# Side-chain replacements in a minibinder against a bacterial tRNA methyltransferase

The starting design was a 92-residue minibinder that laid its third and fourth helices against a helical patch of a putative bacterial tRNA (cytidine(34)-2'-O)-methyltransferase. Every structure and outcome here was predicted by a model, not measured in an experiment.

Target sequence: MDFSTAFNIVLVEPRIPQNTGSIARLCGATDTILHLVRPFGFTIDDKHLKRAGLDYWEFVRIHYWDSLDDFLDHTAEDQRFFFTTKTKRLYTGCVFTPGDFLVFGPETRGLPEALLDWYAPQCATLPMSNPNIRSLNLAMSAAIVLYEALRQQHLPA

Starting binder: GEREAIEWVYARQVALGGRALSLDQLVAIFAEAARRLGFDVSEASIRRAVAAKMDVLQITDEDGVTEKQRERIYYMLRALERQHRREEAARQ

The predicted pose of the binder on its target:
Amino acid sequence: MDFSTAFNIVLVEPRIPQNTGSIARLCGATDTILHLVRPFGFTIDDKHLKRAGLDYWEFVRIHYWDSLDDFLDHTAEDQRFFFTTKTKRLYTGCVFTPGDFLVFGPETRGLPEALLDWYAPQCATLPMSNPNIRSLNLAMSAAIVLYEALRQQHLPA
Amino acid sequence: GEREAIEWVYARQVALGGRALSLDQLVAIFAEAARRLGFDVSEASIRRAVAAKMDVLQITDEDGVTEKQRERIYYMLRALERQHRREEAARQ
Repeated sequence: MDFSTAFNIVLVEPRIPQNTGSIARLCGATDTILHLVRPFGFTIDDKHLKRAGLDYWEFVRIHYWDSLDDFLDHTAEDQRFFFTTKTKRLYTGCVFTPGDFLVFGPETRGLPEALLDWYAPQCATLPMSNPNIRSLNLAMSAAIVLYEALRQQHLPA
Repeated sequence: GEREAIEWVYARQVALGGRALSLDQLVAIFAEAARRLGFDVSEASIRRAVAAKMDVLQITDEDGVTEKQRERIYYMLRALERQHRREEAARQ
């Protein structure tokens, strides 16, 4: 599958099938490629996906990775953006181009700290003003970042 | 295997003082680790890869948690493995 002409949303070890389902719909609607990095917190088969409300799964371009290392080994470092609460660089300060990978961690723990340290220049965050709210819902975060990337492409064109 | 190489690199870094290692010292360490893992990577490629991550690869005083340093070593060894595959492909 050619990843170079679309945006790519990457879910690392997703735990909640409803979030994955919402993001799959987002990807289908925007002609965005969905990448799922194993292991998952739910069984990935047609029956369980349909039970989670993912009837349109067949209309979404989906690529599966055996592990985070598999994904990292086969994608270009300068095209990957890692979204985390553990950085000060705002997502709106990033320049997104087609072929870029927008990478999100598991709902439970986020991306590994060592990964974020190693790839610190590629990390970005969404701002939150209430200190009692630790993070946004995964599907909301993915949608906000993707639509900023799409906004950037529509304005200059 | 890979775990043994990680422990060897960590032990070498500690033996050399654990901080402010020179590029030459780190290249020598990672060249030997690559050789032990069977990665056929040129010294020039190893030097370039190590140079790009010099600051991240140094053991710091705030790293009382040795697992963070082992993870940094792991990521470097993975980068060298990717370089090995690229250099093998280029020989075709």

Binder residues K53, V56, L57, R72, Y75 and M76 gathered around target W118. Nearby, binder side chains met the target's acidic residues: K53 paired with E77, K68 with E113, Y74 with D69, and R78, R82 and R85 with D73. Each variant was made from the best design so far, the incumbent, and compared with it.

## R78Y

Tyrosine replaced binder R78, which had formed a salt bridge with target D73. Predicted binding was weaker than the incumbent's. The variant had no reliable pose, so the lost charge pair was only a plausible cause.

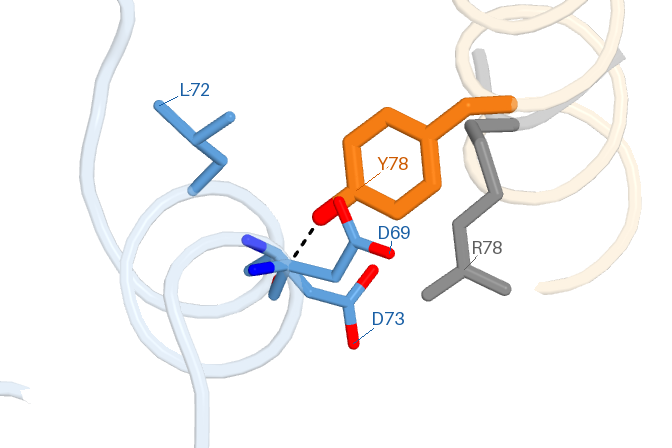
R78Y, with the old side chain in gray, the new one in orange, and target D69, L72 and D73 in blue. These views use one predicted model apiece and draw its polar contacts as dashes; the description keeps to bonds found in a majority of the models.

## L57Y+Y74M+R85N

Binder L57 had rested on target W118, Y74 had hydrogen-bonded to target D69, and R85 had paired with target D73. Replacing all three produced looser predicted binding. The model could not place this variant with confidence, and no single replacement could be blamed.

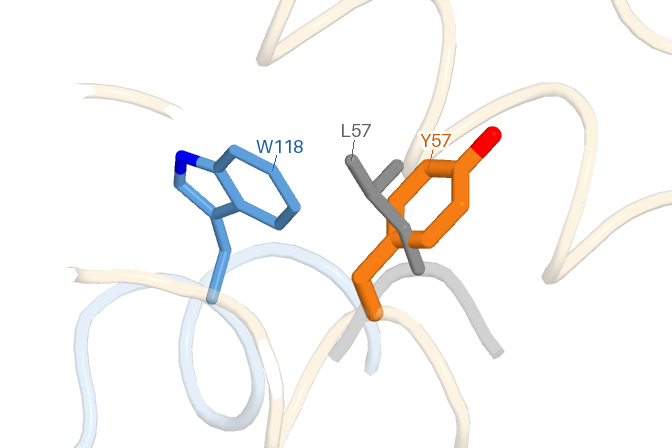
L57Y beside target W118.

## R78A

Alanine cut binder R78, a partner of target D73, back to a methyl group. Predicted affinity went down, and the pose was uncertain. Since both a large and a small neutral residue fared worse, arginine's charge or reach probably mattered.

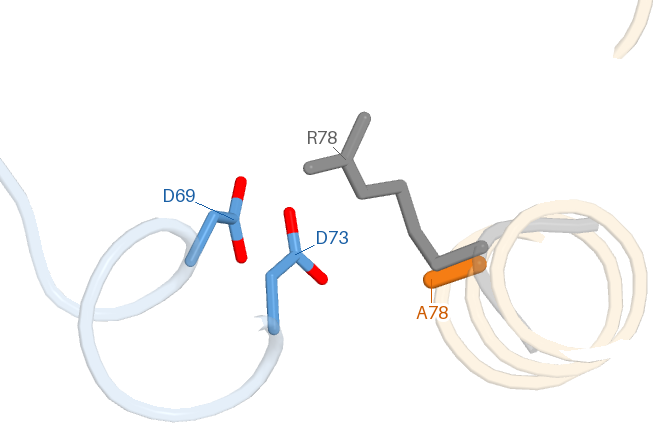
R78A with target D69 and D73.

## L57F+Y75L

Binder L57 and Y75 had both touched target W118, with Y75 also covering target A114 and L115. This variant was expected to bind more weakly than the incumbent. No dependable pose emerged to explain why.

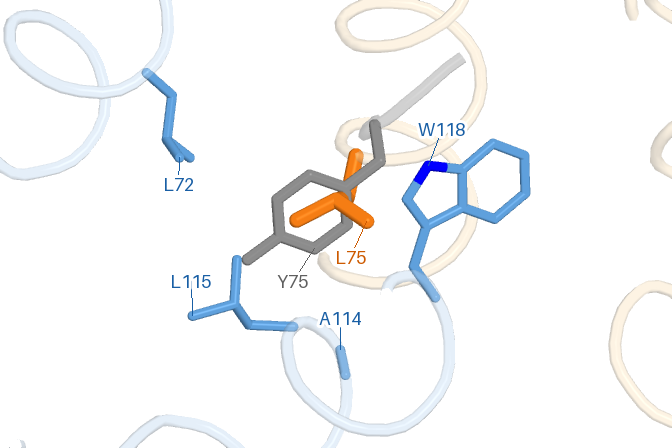
Y75L with target L72, A114, L115 and W118.

## K53R+Y74F

Binder K53 had paired with target E77 and hydrogen-bonded to the backbone of target W118, while Y74 had bonded to target D69. The two replacements loosened modelled binding and left the placement unresolved. Phenylalanine's missing hydroxyl may have contributed, but its effect was not isolated.

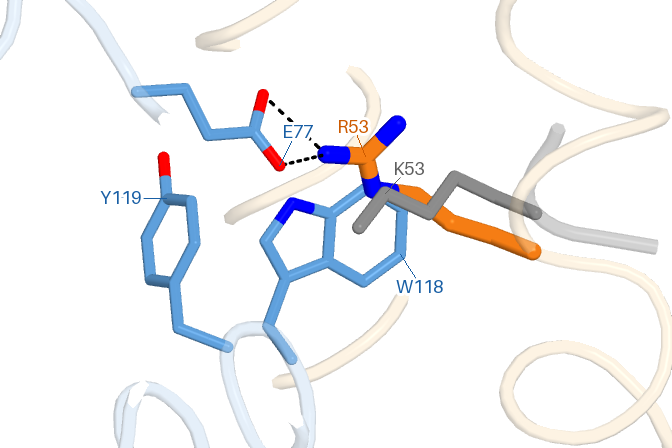
K53R with target E77, W118 and Y119.

## L57V+R72I+R82H

Binder L57 and R72 had lain against target W118, and R82 had formed a salt bridge with target D73. Predicted affinity rose sharply, and this variant became the incumbent.

I72 packed against target A114 as well as W118, V57 only grazed W118, and H82 made no lasting contact. Binder V56 gained contact with target D117, K68 settled against target E113 and A114, and K53 lost its salt bridge. A branched hydrocarbon plausibly suited the nonpolar patch better than arginine, although the gain belonged to the three replacements together.

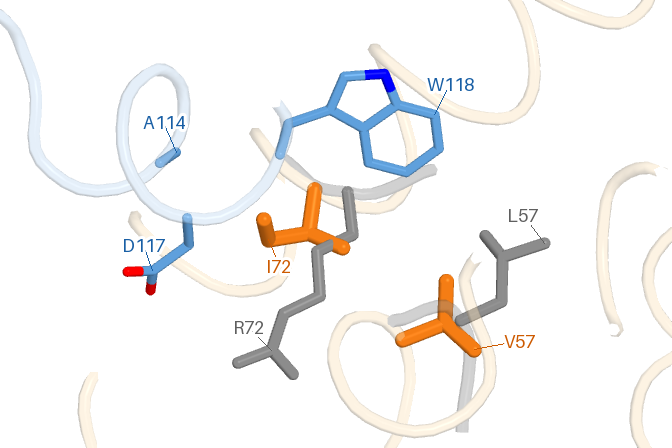
R72I and L57V with target A114, D117 and W118.

## Y74R

Arginine replaced binder Y74, which had leaned on target D69 and hydrogen-bonded to it. Computed binding was stronger than the incumbent's, so the replacement was kept. R74 formed a salt bridge with D69, and binder R78 now touched that aspartate too. A positive charge probably complemented the carboxylate better than a neutral hydroxyl had.

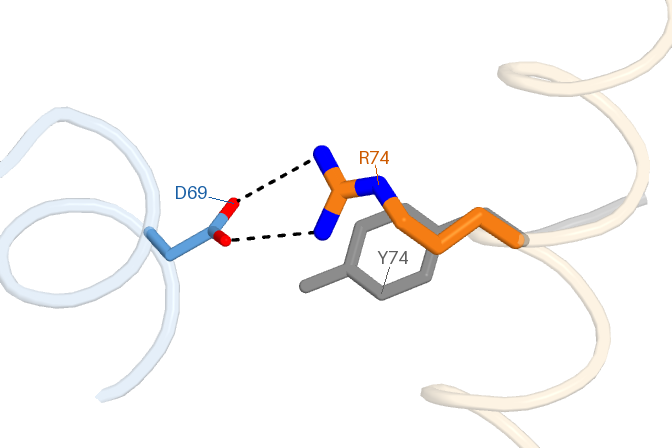
Y74R beside target D69.

## K53F

Phenylalanine replaced binder K53, which had both packed against target W118 and bonded to its backbone. This produced far looser predicted binding. F53 still touched W118 but could not donate a side-chain hydrogen bond, suggesting that packing alone was insufficient here.

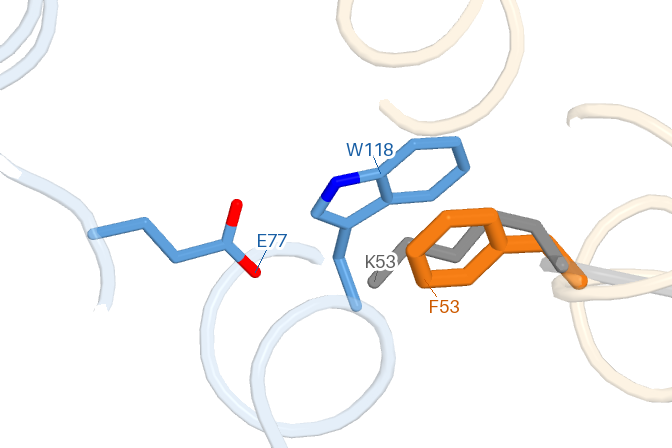
K53F with target E77 and W118.

## V65K+T66E

Neither binder V65, in a loop, nor T66, in the fourth helix, had made steady contact with the target. Predicted affinity went up, and both replacements were carried forward. K65 reached target E113 to form a salt bridge, while E66 remained unengaged. The new charge pair was the likelier explanation, though neither replacement was tried alone.

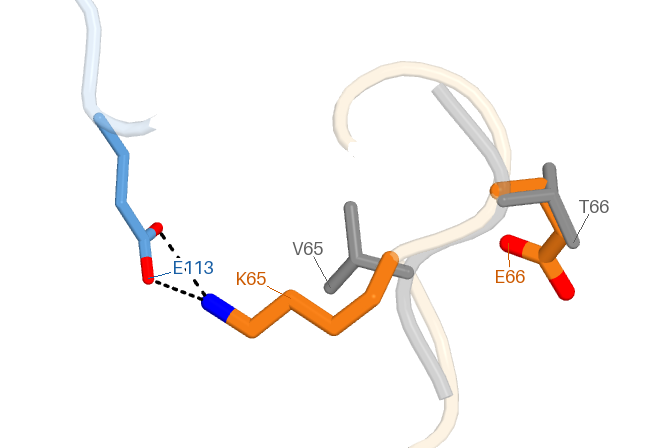
V65K and T66E with target E113.

## E71R+I72L+R74Y

Binder E71 had touched target A114, I72 had covered target A114 and W118, and R74 had paired with target D69. The variant's modelled binding was weaker than the incumbent's.

R71 gained a salt bridge to D69, L72 kept isoleucine's partners, and Y74 returned to hydrogen bonding. Elsewhere, binder K68 and R78 lost some packing, and H82 lost a hydrogen bond it had by then acquired with target D73. Undoing the favorable Y74R probably contributed.

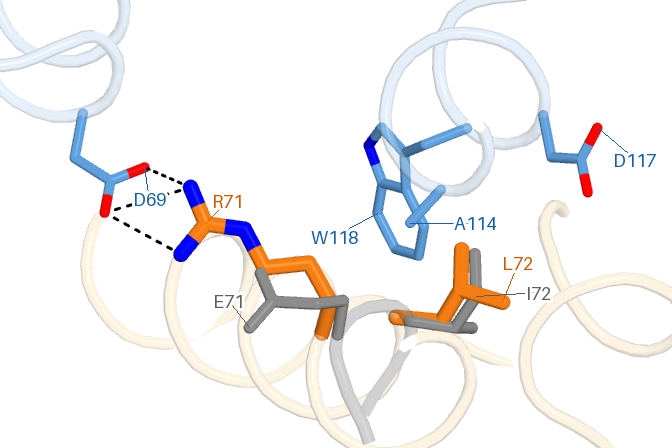
I72L and E71R with target D69, A114, D117 and W118.

## I72W+R78K+A79I

Binder I72 had sat on target A114 and W118, R78 had spanned target D69 and D73, and A79 had just brushed W118. Together, the replacements produced much looser predicted binding.

W72 added a hydrogen bond to the A114 backbone and contact with target D117, while I79 remained marginal. However, K78 did not retain the D73 salt bridge, and binder K65 lost its bridge to target E113. These losses may have outweighed the tryptophan's added contacts.

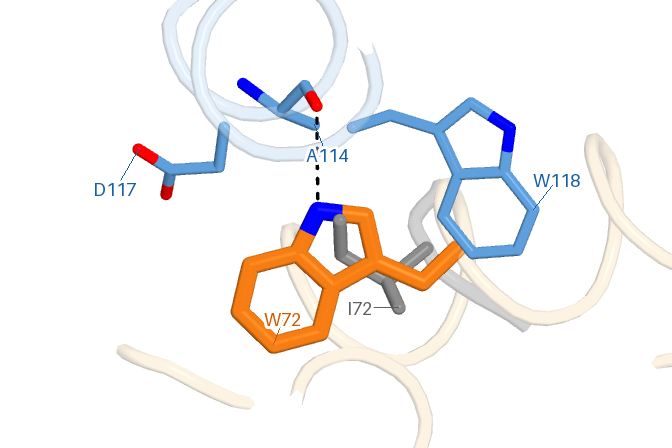
I72W with target A114, D117 and W118.

## K53R+R74Y+M76Y

Binder K53 and M76 had contacted target W118, and R74 had paired with target D69. Predicted affinity fell steeply. R53 kept the backbone bond and gained a bridge to target E77, and Y76 still touched W118. Yet Y74 could not form a salt bridge, and binder I72 lost contact with W118. Either loss could have contributed.

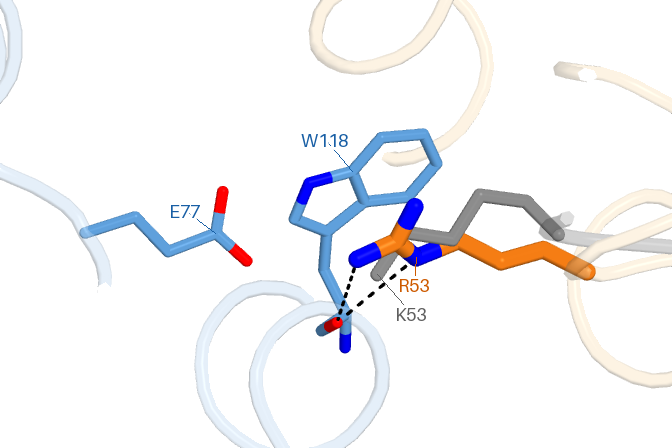
K53R with target E77 and W118.

## M76Y

Here only binder M76, which had packed against target W118, was replaced. Computed binding was far weaker than the incumbent's. Y76 also packed against W118, so the contacts did not explain the drop. Flexible methionine may have fitted where a rigid ring could not, and this replacement could have accounted for much of the preceding result.

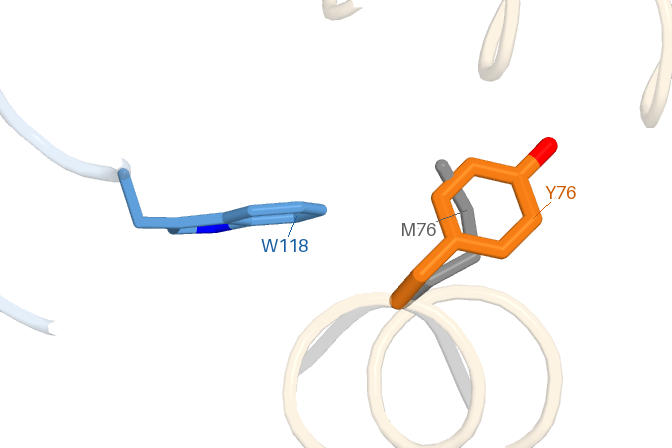
M76Y beside target W118.

## R74E+H82S

Binder R74 had paired with target D69, and H82 had hydrogen-bonded to target D73. Replacing both greatly loosened predicted binding, and no trustworthy pose was found. Glutamate was probably repelled by D69, and serine may have been too short to reach D73.

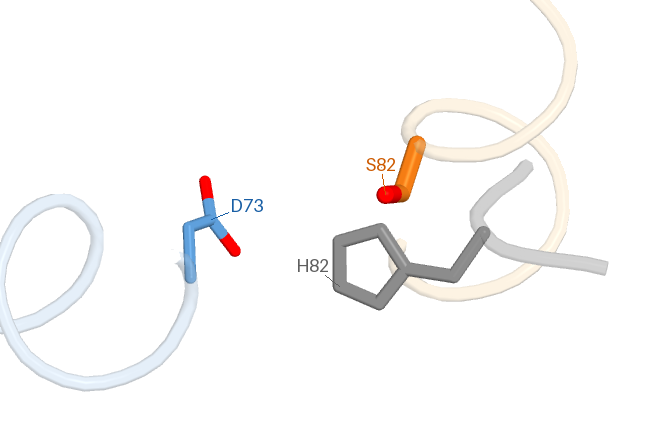
H82S near target D73, with the variant laid onto the earlier design's pose.

## K68H+Y75L

Binder K68 had formed salt bridges with target E113 and D117, while Y75 had covered target A114, L115 and W118. Predicted affinity declined. H68 hydrogen-bonded to D117 but made neither bridge, and L75 no longer reached A114. New salt bridges from binder K53 and R78 apparently did not compensate.

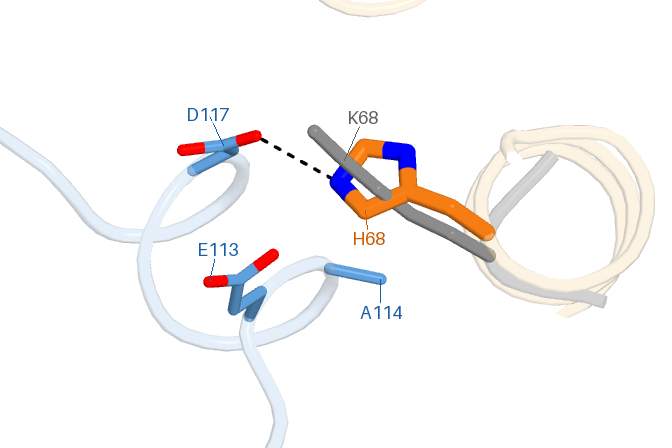
K68H with target E113, A114 and D117.

## Y75W+R78N

Binder Y75 had lain across target A114, L115 and W118, and R78 had engaged target D69 and D73. This variant was expected to bind far more weakly than the incumbent. W75 lost A114, and N78 found no steady partner. The result fitted the earlier setbacks on replacing R78, although the bulkier ring may also have hurt.

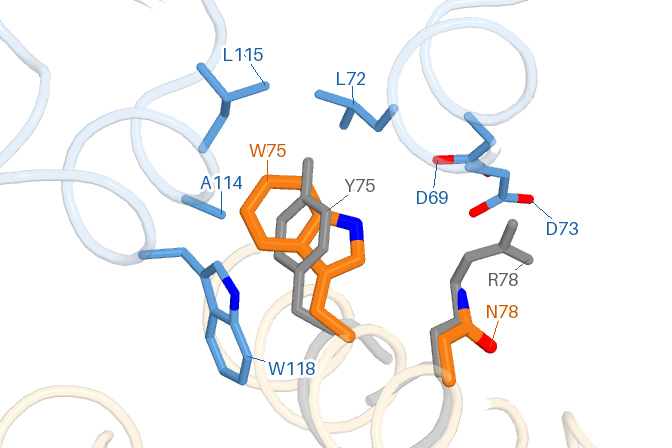
Y75W and R78N with target D69, D73, A114, L115 and W118.

## K65L+I72T+M76E

Binder K65 had paired with target E113, while I72 and M76 had both rested on target W118. The replacements produced much looser modelled binding. L65 disengaged, binder K68 also lost its E113 bridge, and T72 touched only target A114. E76 still met W118, probably an unfavorable setting for a carboxylate, but the separate costs were unknown.

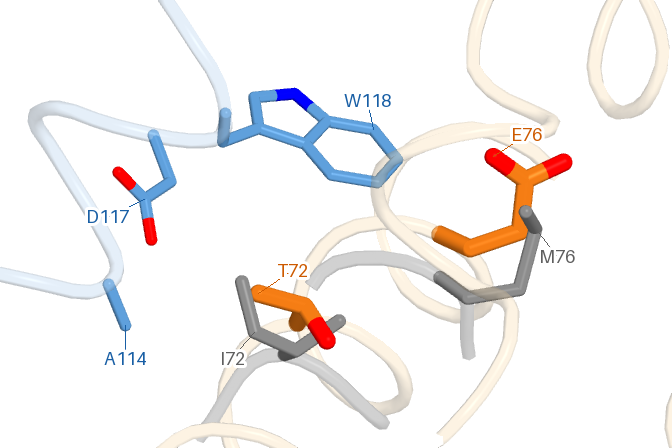
I72T and M76E with target A114, D117 and W118.

## The final design: L57V+V65K+T66E+R72I+Y74R+R82H

The best design overall was the incumbent established by V65K+T66E. It had a confidently modelled interface and was predicted to bind far better than the starting design.

Final binder: GEREAIEWVYARQVALGGRALSLDQLVAIFAEAARRLGFDVSEASIRRAVAAKMDVVQITDEDGKEEKQREIIRYMLRALEHQHRREEAARQ

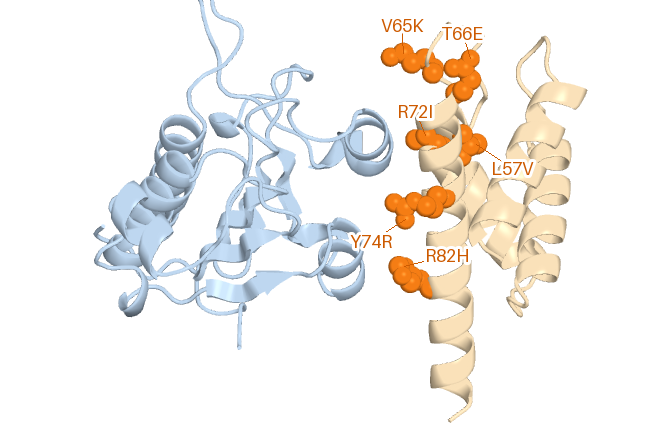
The final complex, with the target in pale blue, the binder in pale orange, and side chains that differ from the start as orange spheres.

## What the target wanted from a binder

The predictions favored a fitted nonpolar cluster over target A114, L115 and W118, supplied by binder V56, branched I72, aromatic Y75 and flexible M76. Beside it, they favored a hydrogen-bond donor at binder position 53 for the W118 backbone.

Around that cluster, they favored long, positive side chains facing the target's acids: binder K65 and K68 toward E113, K68 also toward D117, R74 toward D69, and R78 toward D73, supported by a hydrogen bond from H82.

The clearest things to avoid, each tested alone, were phenylalanine at binder position 53, tyrosine at 76, and alanine or tyrosine at 78. Combined replacements also argued, less directly, against acids at 74 or 76, removing the lysines at 65 or 68, and exchanging I72 or Y75 for differently shaped side chains.